Q: The target is diphosphoinositol-polyphosphate diphosphatase: MMKLKSNQTRTYDGDGYKKRAACLCFRSESEEEVLLVSSSRHPDRWIVPGGGMEPEEEPSVAAVREVCEEAGVKGTLGRLVGIFENQERKHRTYVYVLIVTEVLEDWEDSVNIGNLGNRARSCLKKKKKKAR

The starting design is a 74-residue minibinder: PKTIYIPYSELLRAAREEFEKNPGAKEVTVDQSLRVKPPDSDDDDELEDVDLTATYQRGEDGPMLNFTIRRRRN

This is the structural model for those sequences.
């Protein structure tokens, strides 16, 4: 049964828990400071960046993708911290360490880069920030 | 998206202290306040209070951290 929606590609474990991935994104290898992002749905909240895994997507790949999309950073993926369940919401989240190595351009440095879509383009923002 | 960095070691220490007080607990919640520069501010001297309510879970190999942080002050 592949009747999954185009823009709501959710995946579930056999017990019905939604599969998610996230990262503890550290400023450096010392792991002293962890990055949080504001929630666009609830701007009064700071959360660990993460989201749903897509079909056949490895948890580590999903974690990196979600961090890039939500926090605008890239980095070196580290260890799996653990797999965390939220029984009330029926979510199961793989959480990895990620050491930030690149901060993508913020929205104030808006340069038209052609066919920039809303989807994965936010993960591949302009490389000017990296050169700093 | 707006981002901030917070001290992970202080959150981890607080979680460990709560787990020591409750040896059988599988989950603890810790409240604390931080003063941080607002994400959209260009003024390095402008700070705001951020109240954190973080939830930690005990892991198989020791304390494992997973948390949701909420700003409580208006």

Where do they meet?

A: The binder's first strand pairs with the target strand carrying V34 and L36. Its fourth strand covers target L36, W46, V48 and F84. Charged target residues, including R27 and E33, border this hydrophobic patch. All structures and binding effects here are computed, not measured.

Q: Round one is I6V. In the first strand, I6 touches target V34 and L36. Would dropping this swap mean missing a better binder?

A: Yes, predicted binding improves, so it becomes the baseline for further swaps. V6 keeps the backbone hydrogen bond to target V34 and still touches L36. A smaller side chain may let the paired strands settle together.

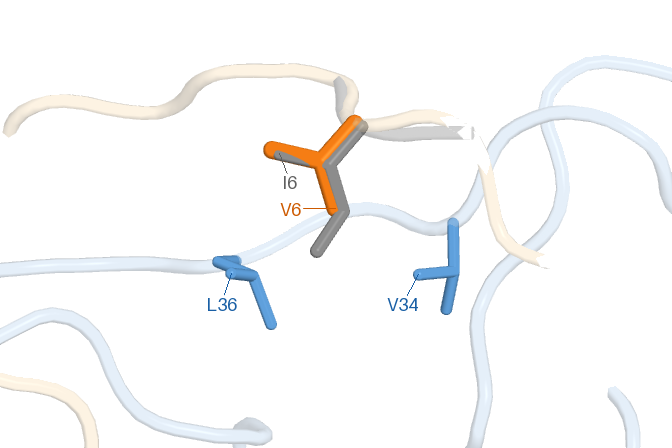
I6V, with the old side chain gray, the new one orange, and target V34 and L36 blue. Here and below, any dashes link polar atoms that lie close in one sampled model; the text follows the consensus of the predictions, so the two can differ.

Q: Loop residue K2 bonds to target S38's backbone and rests on W46. Is K2E expected to keep, gain or lose binding?

A: Likely to keep it, and the baseline stands. E2 retains both contacts and adds a hydrogen bond to target S38, so charge seems unimportant here.

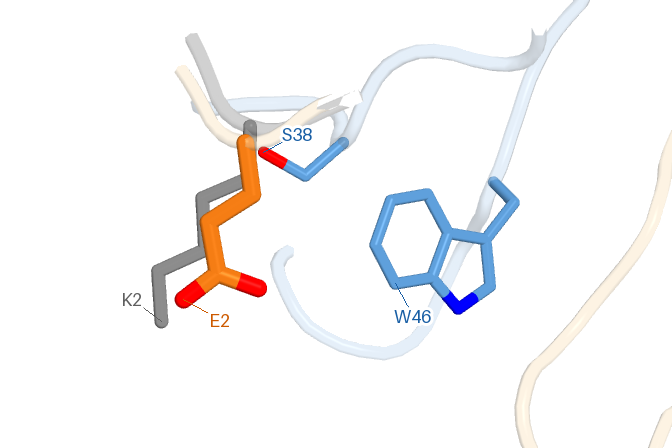
K2E beside target S38 and W46.

Q: M64, in a loop, lies against target V81 and F84. Does M64I help or hurt?

A: Neither, by prediction, so M64 stays. Isoleucine reaches the same residues, apparently an even hydrophobic trade.

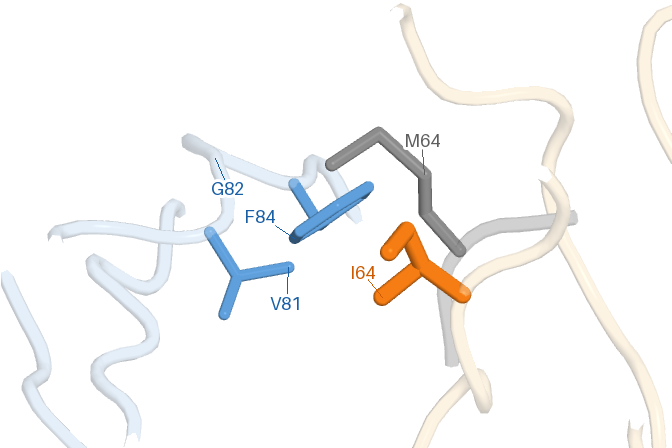
M64I with target V81, G82 and F84.

Q: Helix residue Y8 touches target F26 and V34 and bonds to E32's backbone. Would Y8R bind less well than the baseline?

A: No, about as well in the model, and Y8 stays. Arginine keeps those contacts and forms a salt bridge with target E31, perhaps offset by repulsion from target R79.

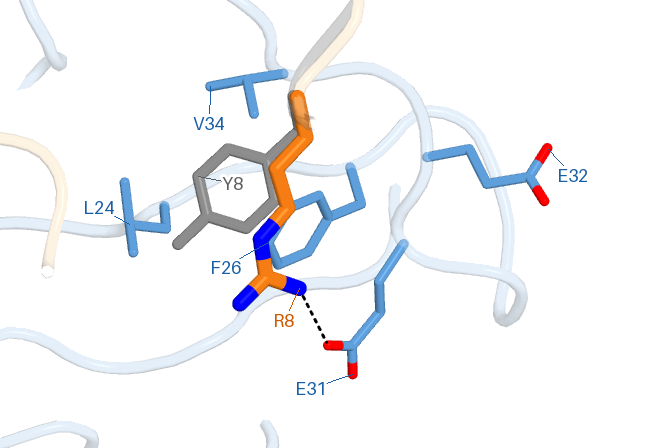
Y8R among target L24, F26, E31, E32 and V34.

Q: Terminal P1 grazes target S38, E70, E108 and D109, and helical L11 grazes target V34. Does P1N+L11F strengthen, weaken or preserve binding?

A: Weakens it, by this estimate, so neither is kept. N1 meets target S38 and S39 and bonds to E70's backbone, while F11 finds no lasting target partner. These contacts don't explain the loss.

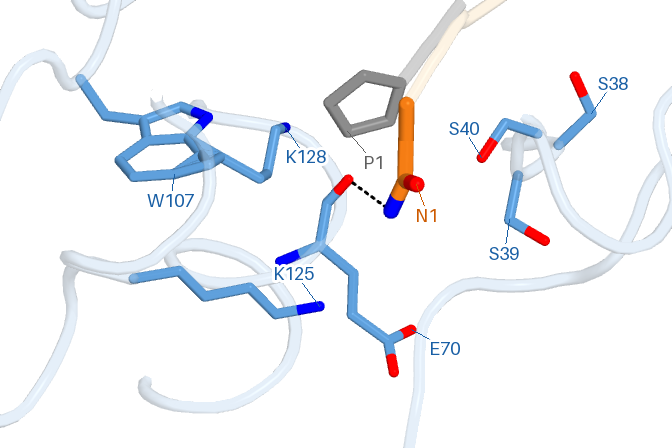
P1N near target S38, S39, E70 and W107.

Q: Like K2, first-strand I4 leans on target W46, and it also pairs with L36. Does K2V+I4F make a better or worse binder?

A: A worse one, as predicted, so the baseline holds. The backbone bonds survive and F4 touches target W46, but V2 doesn't. That loss or phenylalanine's bulk could be responsible.

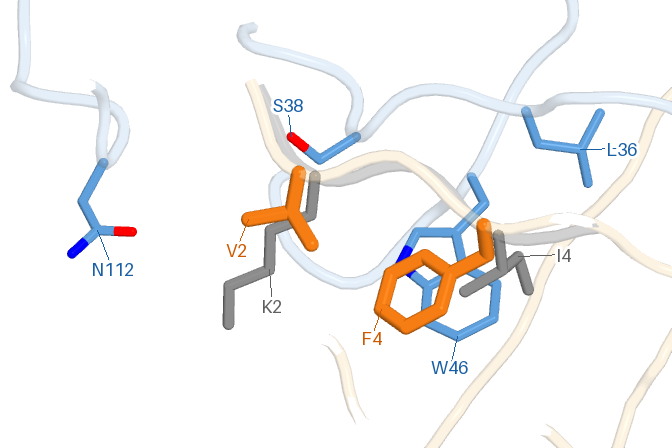
K2V+I4F with target L36, S38, W46 and N112.

Q: Fourth-strand I69 bonds to target W46's backbone. If I skip I69V, do I miss a better binder?

A: No, predicted binding is similar, and I69 stays. Valine trades that bond for packing against target W46, possibly an even exchange.

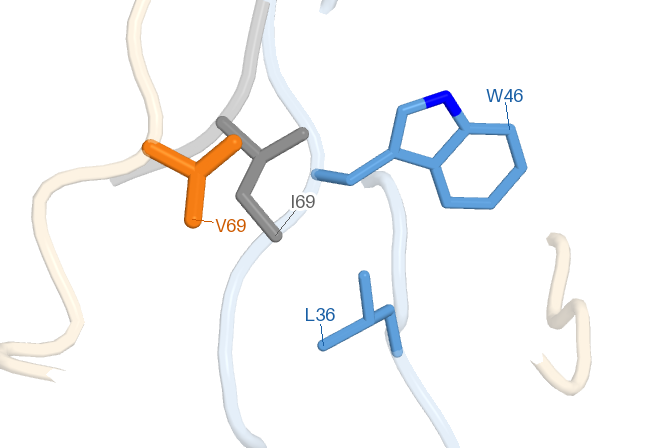
I69V beside target L36 and W46.

Q: On the same strand, L65 touches target L24. Should L65F+I69L keep, gain or lose binding?

A: It is expected to keep it, leaving the baseline unchanged. F65 only brushes target F84, while L69 keeps the backbone bond and reaches target L36. A loss and a gain may cancel.

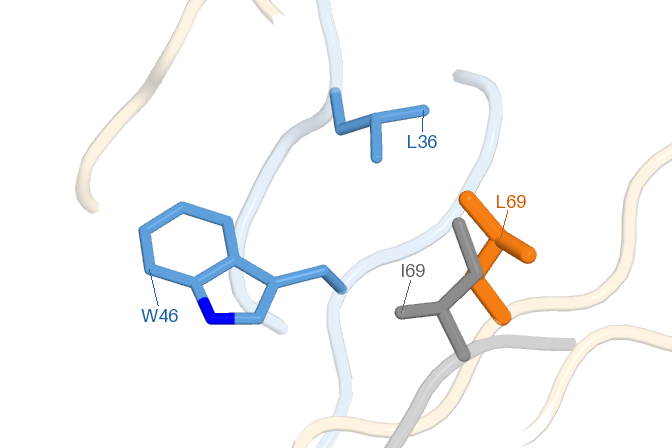
I69L beside target L36 and W46.

Q: Further along, R71 skims target D44, R45 and W46. Does R71W help or hurt?

A: Neither, in the model, so R71 remains. Tryptophan bonds to target D44's backbone and lies against W46, but the added contact brings no clear benefit.

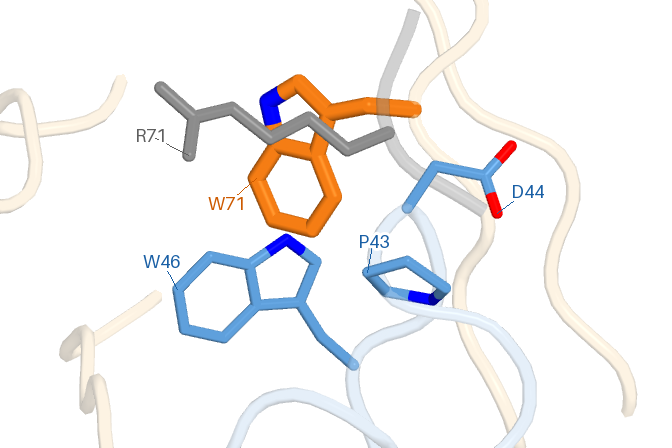
R71W with target P43, D44 and W46.

Q: I4T+R71M changes two neighbours of target W46. Would it bind less well?

A: No, about as well by prediction, and it isn't adopted. T4 preserves I4's contacts, and M71 rests on target W46. Position 4 may accept threonine because it branches like isoleucine.

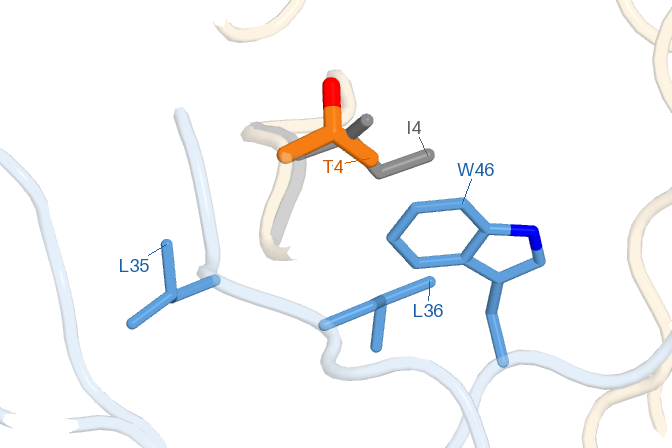
I4T with target L35, L36 and W46.

Q: V6 pairs with target V34 and touches L36. What is your estimate for V6D?

A: It greatly weakens predicted binding, so V6 stays. No reliable bound arrangement emerges, leaving the contacts unknown. Burying a charge against hydrophobic residues is probably too costly.

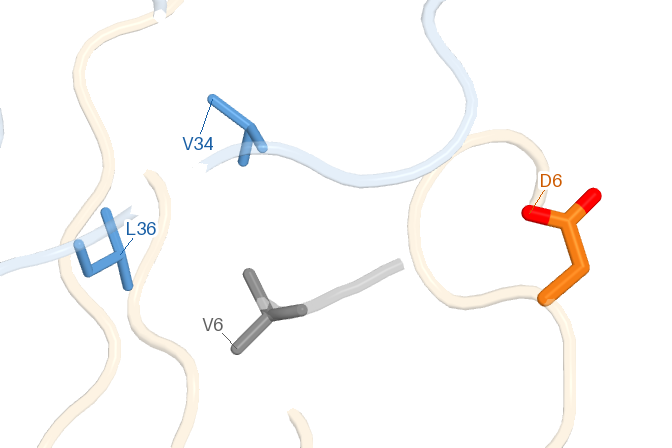
V6D laid onto the earlier design's pose, with target V34 and L36.

Q: Second-strand K37 has no consistent contact with the target. Does K37R make a better or worse binder?

A: A far better one by prediction, and the new baseline. R37 forms a salt bridge with target E33 and lies against R27 despite their like charges. Binder D42 also gains a salt bridge to target R27. Arginine's broad, flat tip may organize this charged cluster.

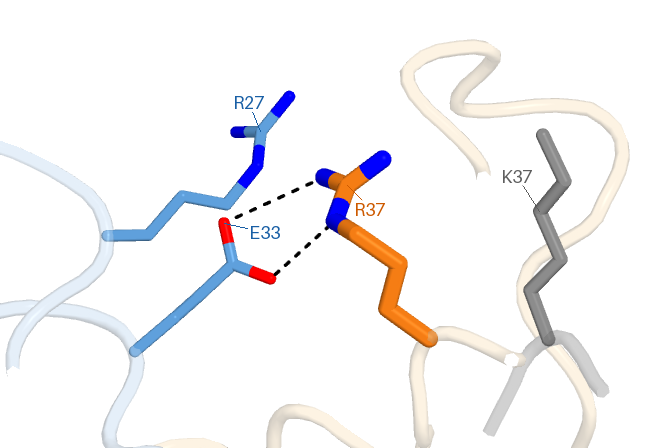
K37R with target R27 and E33.

Q: V6 and I69 both now touch target L36. Would leaving out V6A+I69L cost me a better binder?

A: Yes, it is predicted to bind better and becomes the baseline. A6 keeps only its backbone bond, and L69 retains I69's contacts. Binder L52 now reaches target W46, and binder L65 reaches target V81 and F84. The sheet may seat better, though neither swap can be credited alone.

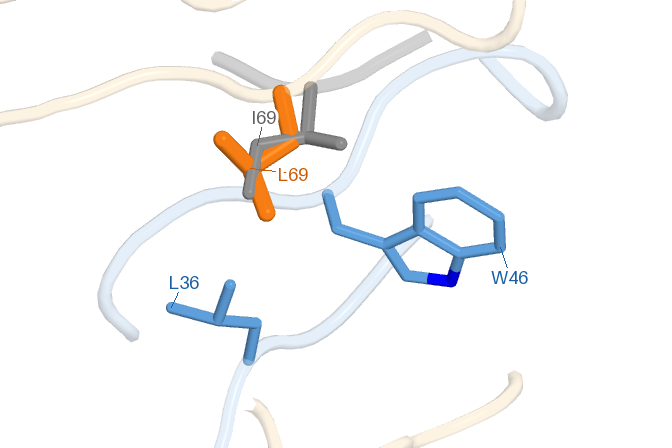
I69L against target L36 and W46.

Q: First-strand Y5 covers target R27, E33, V34 and L35, and loop residue D42 bridges to target R27. Is Y5F+D42L expected to keep, gain or lose binding?

A: Likely to lose it, so both are set aside. F5 keeps its neighbours, but L42 cannot form the salt bridge, and binder R70 loses one to target D44. The missing hydroxyl, the missing charge or both could matter.

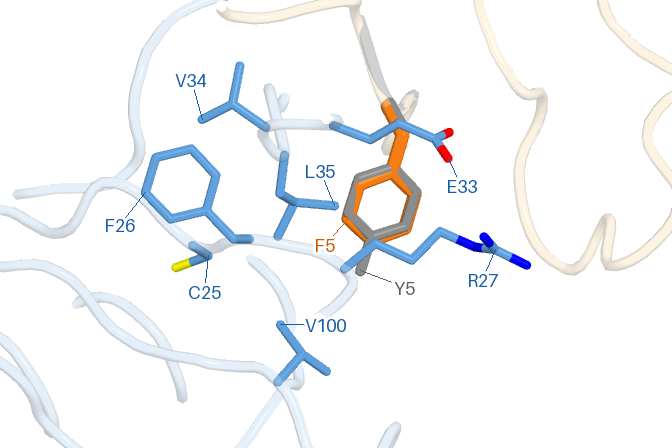
Y5F among target R27, E33, V34 and L35.

Q: Loop residue P63 has no stable target partner. Does P63A help or hurt?

A: Neither, as modelled, so the baseline stands. A63 grazes target V81 and F84, and binder E60 gains a backbone bond to target I83, apparently to little effect.

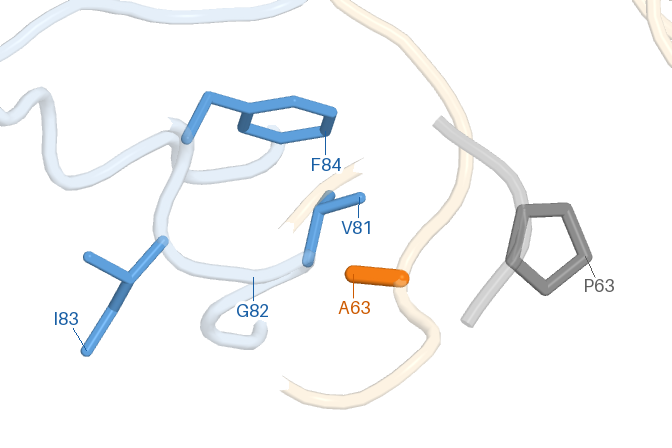
P63A near target V81, G82, I83 and F84, with the old binder laid onto the new pose.

Q: Next to it, M64 now only brushes target F84. Would P63A+M64I bind less well than the baseline?

A: No, it is predicted to bind better, and both swaps carry forward. Neither residue holds a target contact, but binder Q57 gains target F84, and binder L65 exchanges target L24 for G82 and I83. Each swap was neutral alone, M64I on an earlier baseline, so together they may reshape the loop.

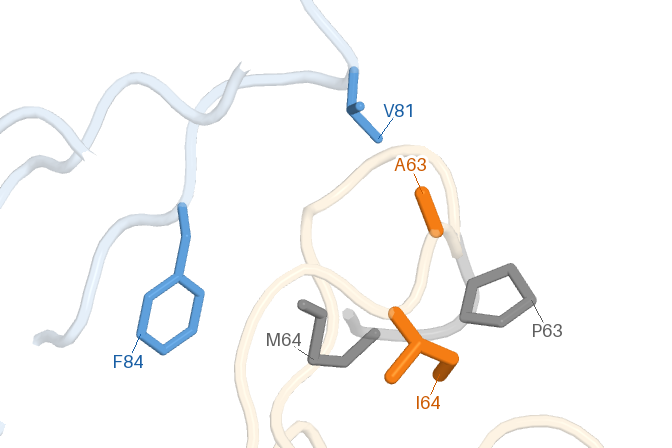
P63A+M64I near target V81 and F84.

Q: Y8 touches target L24, F26 and V34, and D42 still bridges to target R27. Does Y8M+D42A strengthen, weaken or preserve binding?

A: Preserves it, by this estimate, and the baseline stays. M8 keeps target F26, V34 and the E32 backbone bond. A42 loses the salt bridge, suggesting it is dispensable.

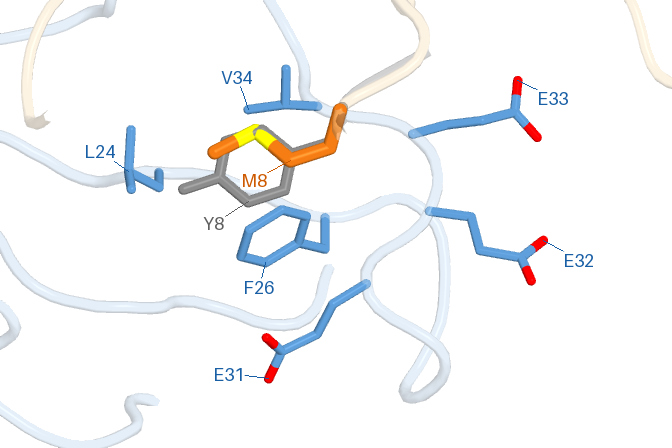
Y8M among target L24, F26, E32 and V34.

Q: Fourth-strand F67 nestles among target L24, V34, L36 and V48. Does F67W make a better or worse binder?

A: Neither; predicted binding is comparable, so F67 stays. Tryptophan leaves that cluster, bonds to target V48's backbone and touches T93, which may compensate.

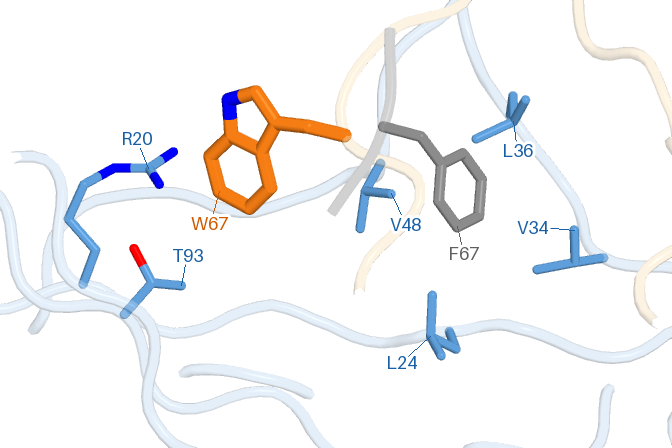
F67W with target L24, V34, L36, V48 and T93.

Q: Which design comes out best?

A: The one carrying I6A+K37R+P63A+M64I+I69L, predicted to bind far better than the start, with a confidently modelled interface: PKTIYAPYSELLRAAREEFEKNPGAKEVTVDQSLRVRPPDSDDDDELEDVDLTATYQRGEDGAILNFTLRRRRN

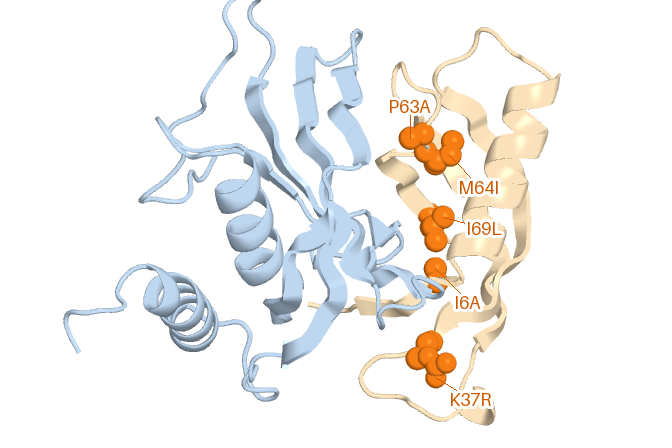
The whole final complex, with the target pale blue, the binder pale orange, and side chains that differ from the start as orange spheres.

Q: What does this target want from a binder?

A: The predictions favor backbone pairing from binder positions 2, 4, 6 and 8 to target S38, L36, V34 and E32, and from 69 and 71 to target W46 and D44. They favor a small nonpolar residue at 6, arginine at 37 facing target E33, and alanine with isoleucine at 63 and 64. Binder Y5 spans the edge of the site, while hydrophobic L65, F67 and L69 cover the nonpolar patch. Binder positions 8 and 71 tolerate varied side chains.

Above all, the predictions disfavor aspartate at 6. They also count against P1N+L11F, K2V+I4F and Y5F+D42L, without isolating the swap responsible in any pair.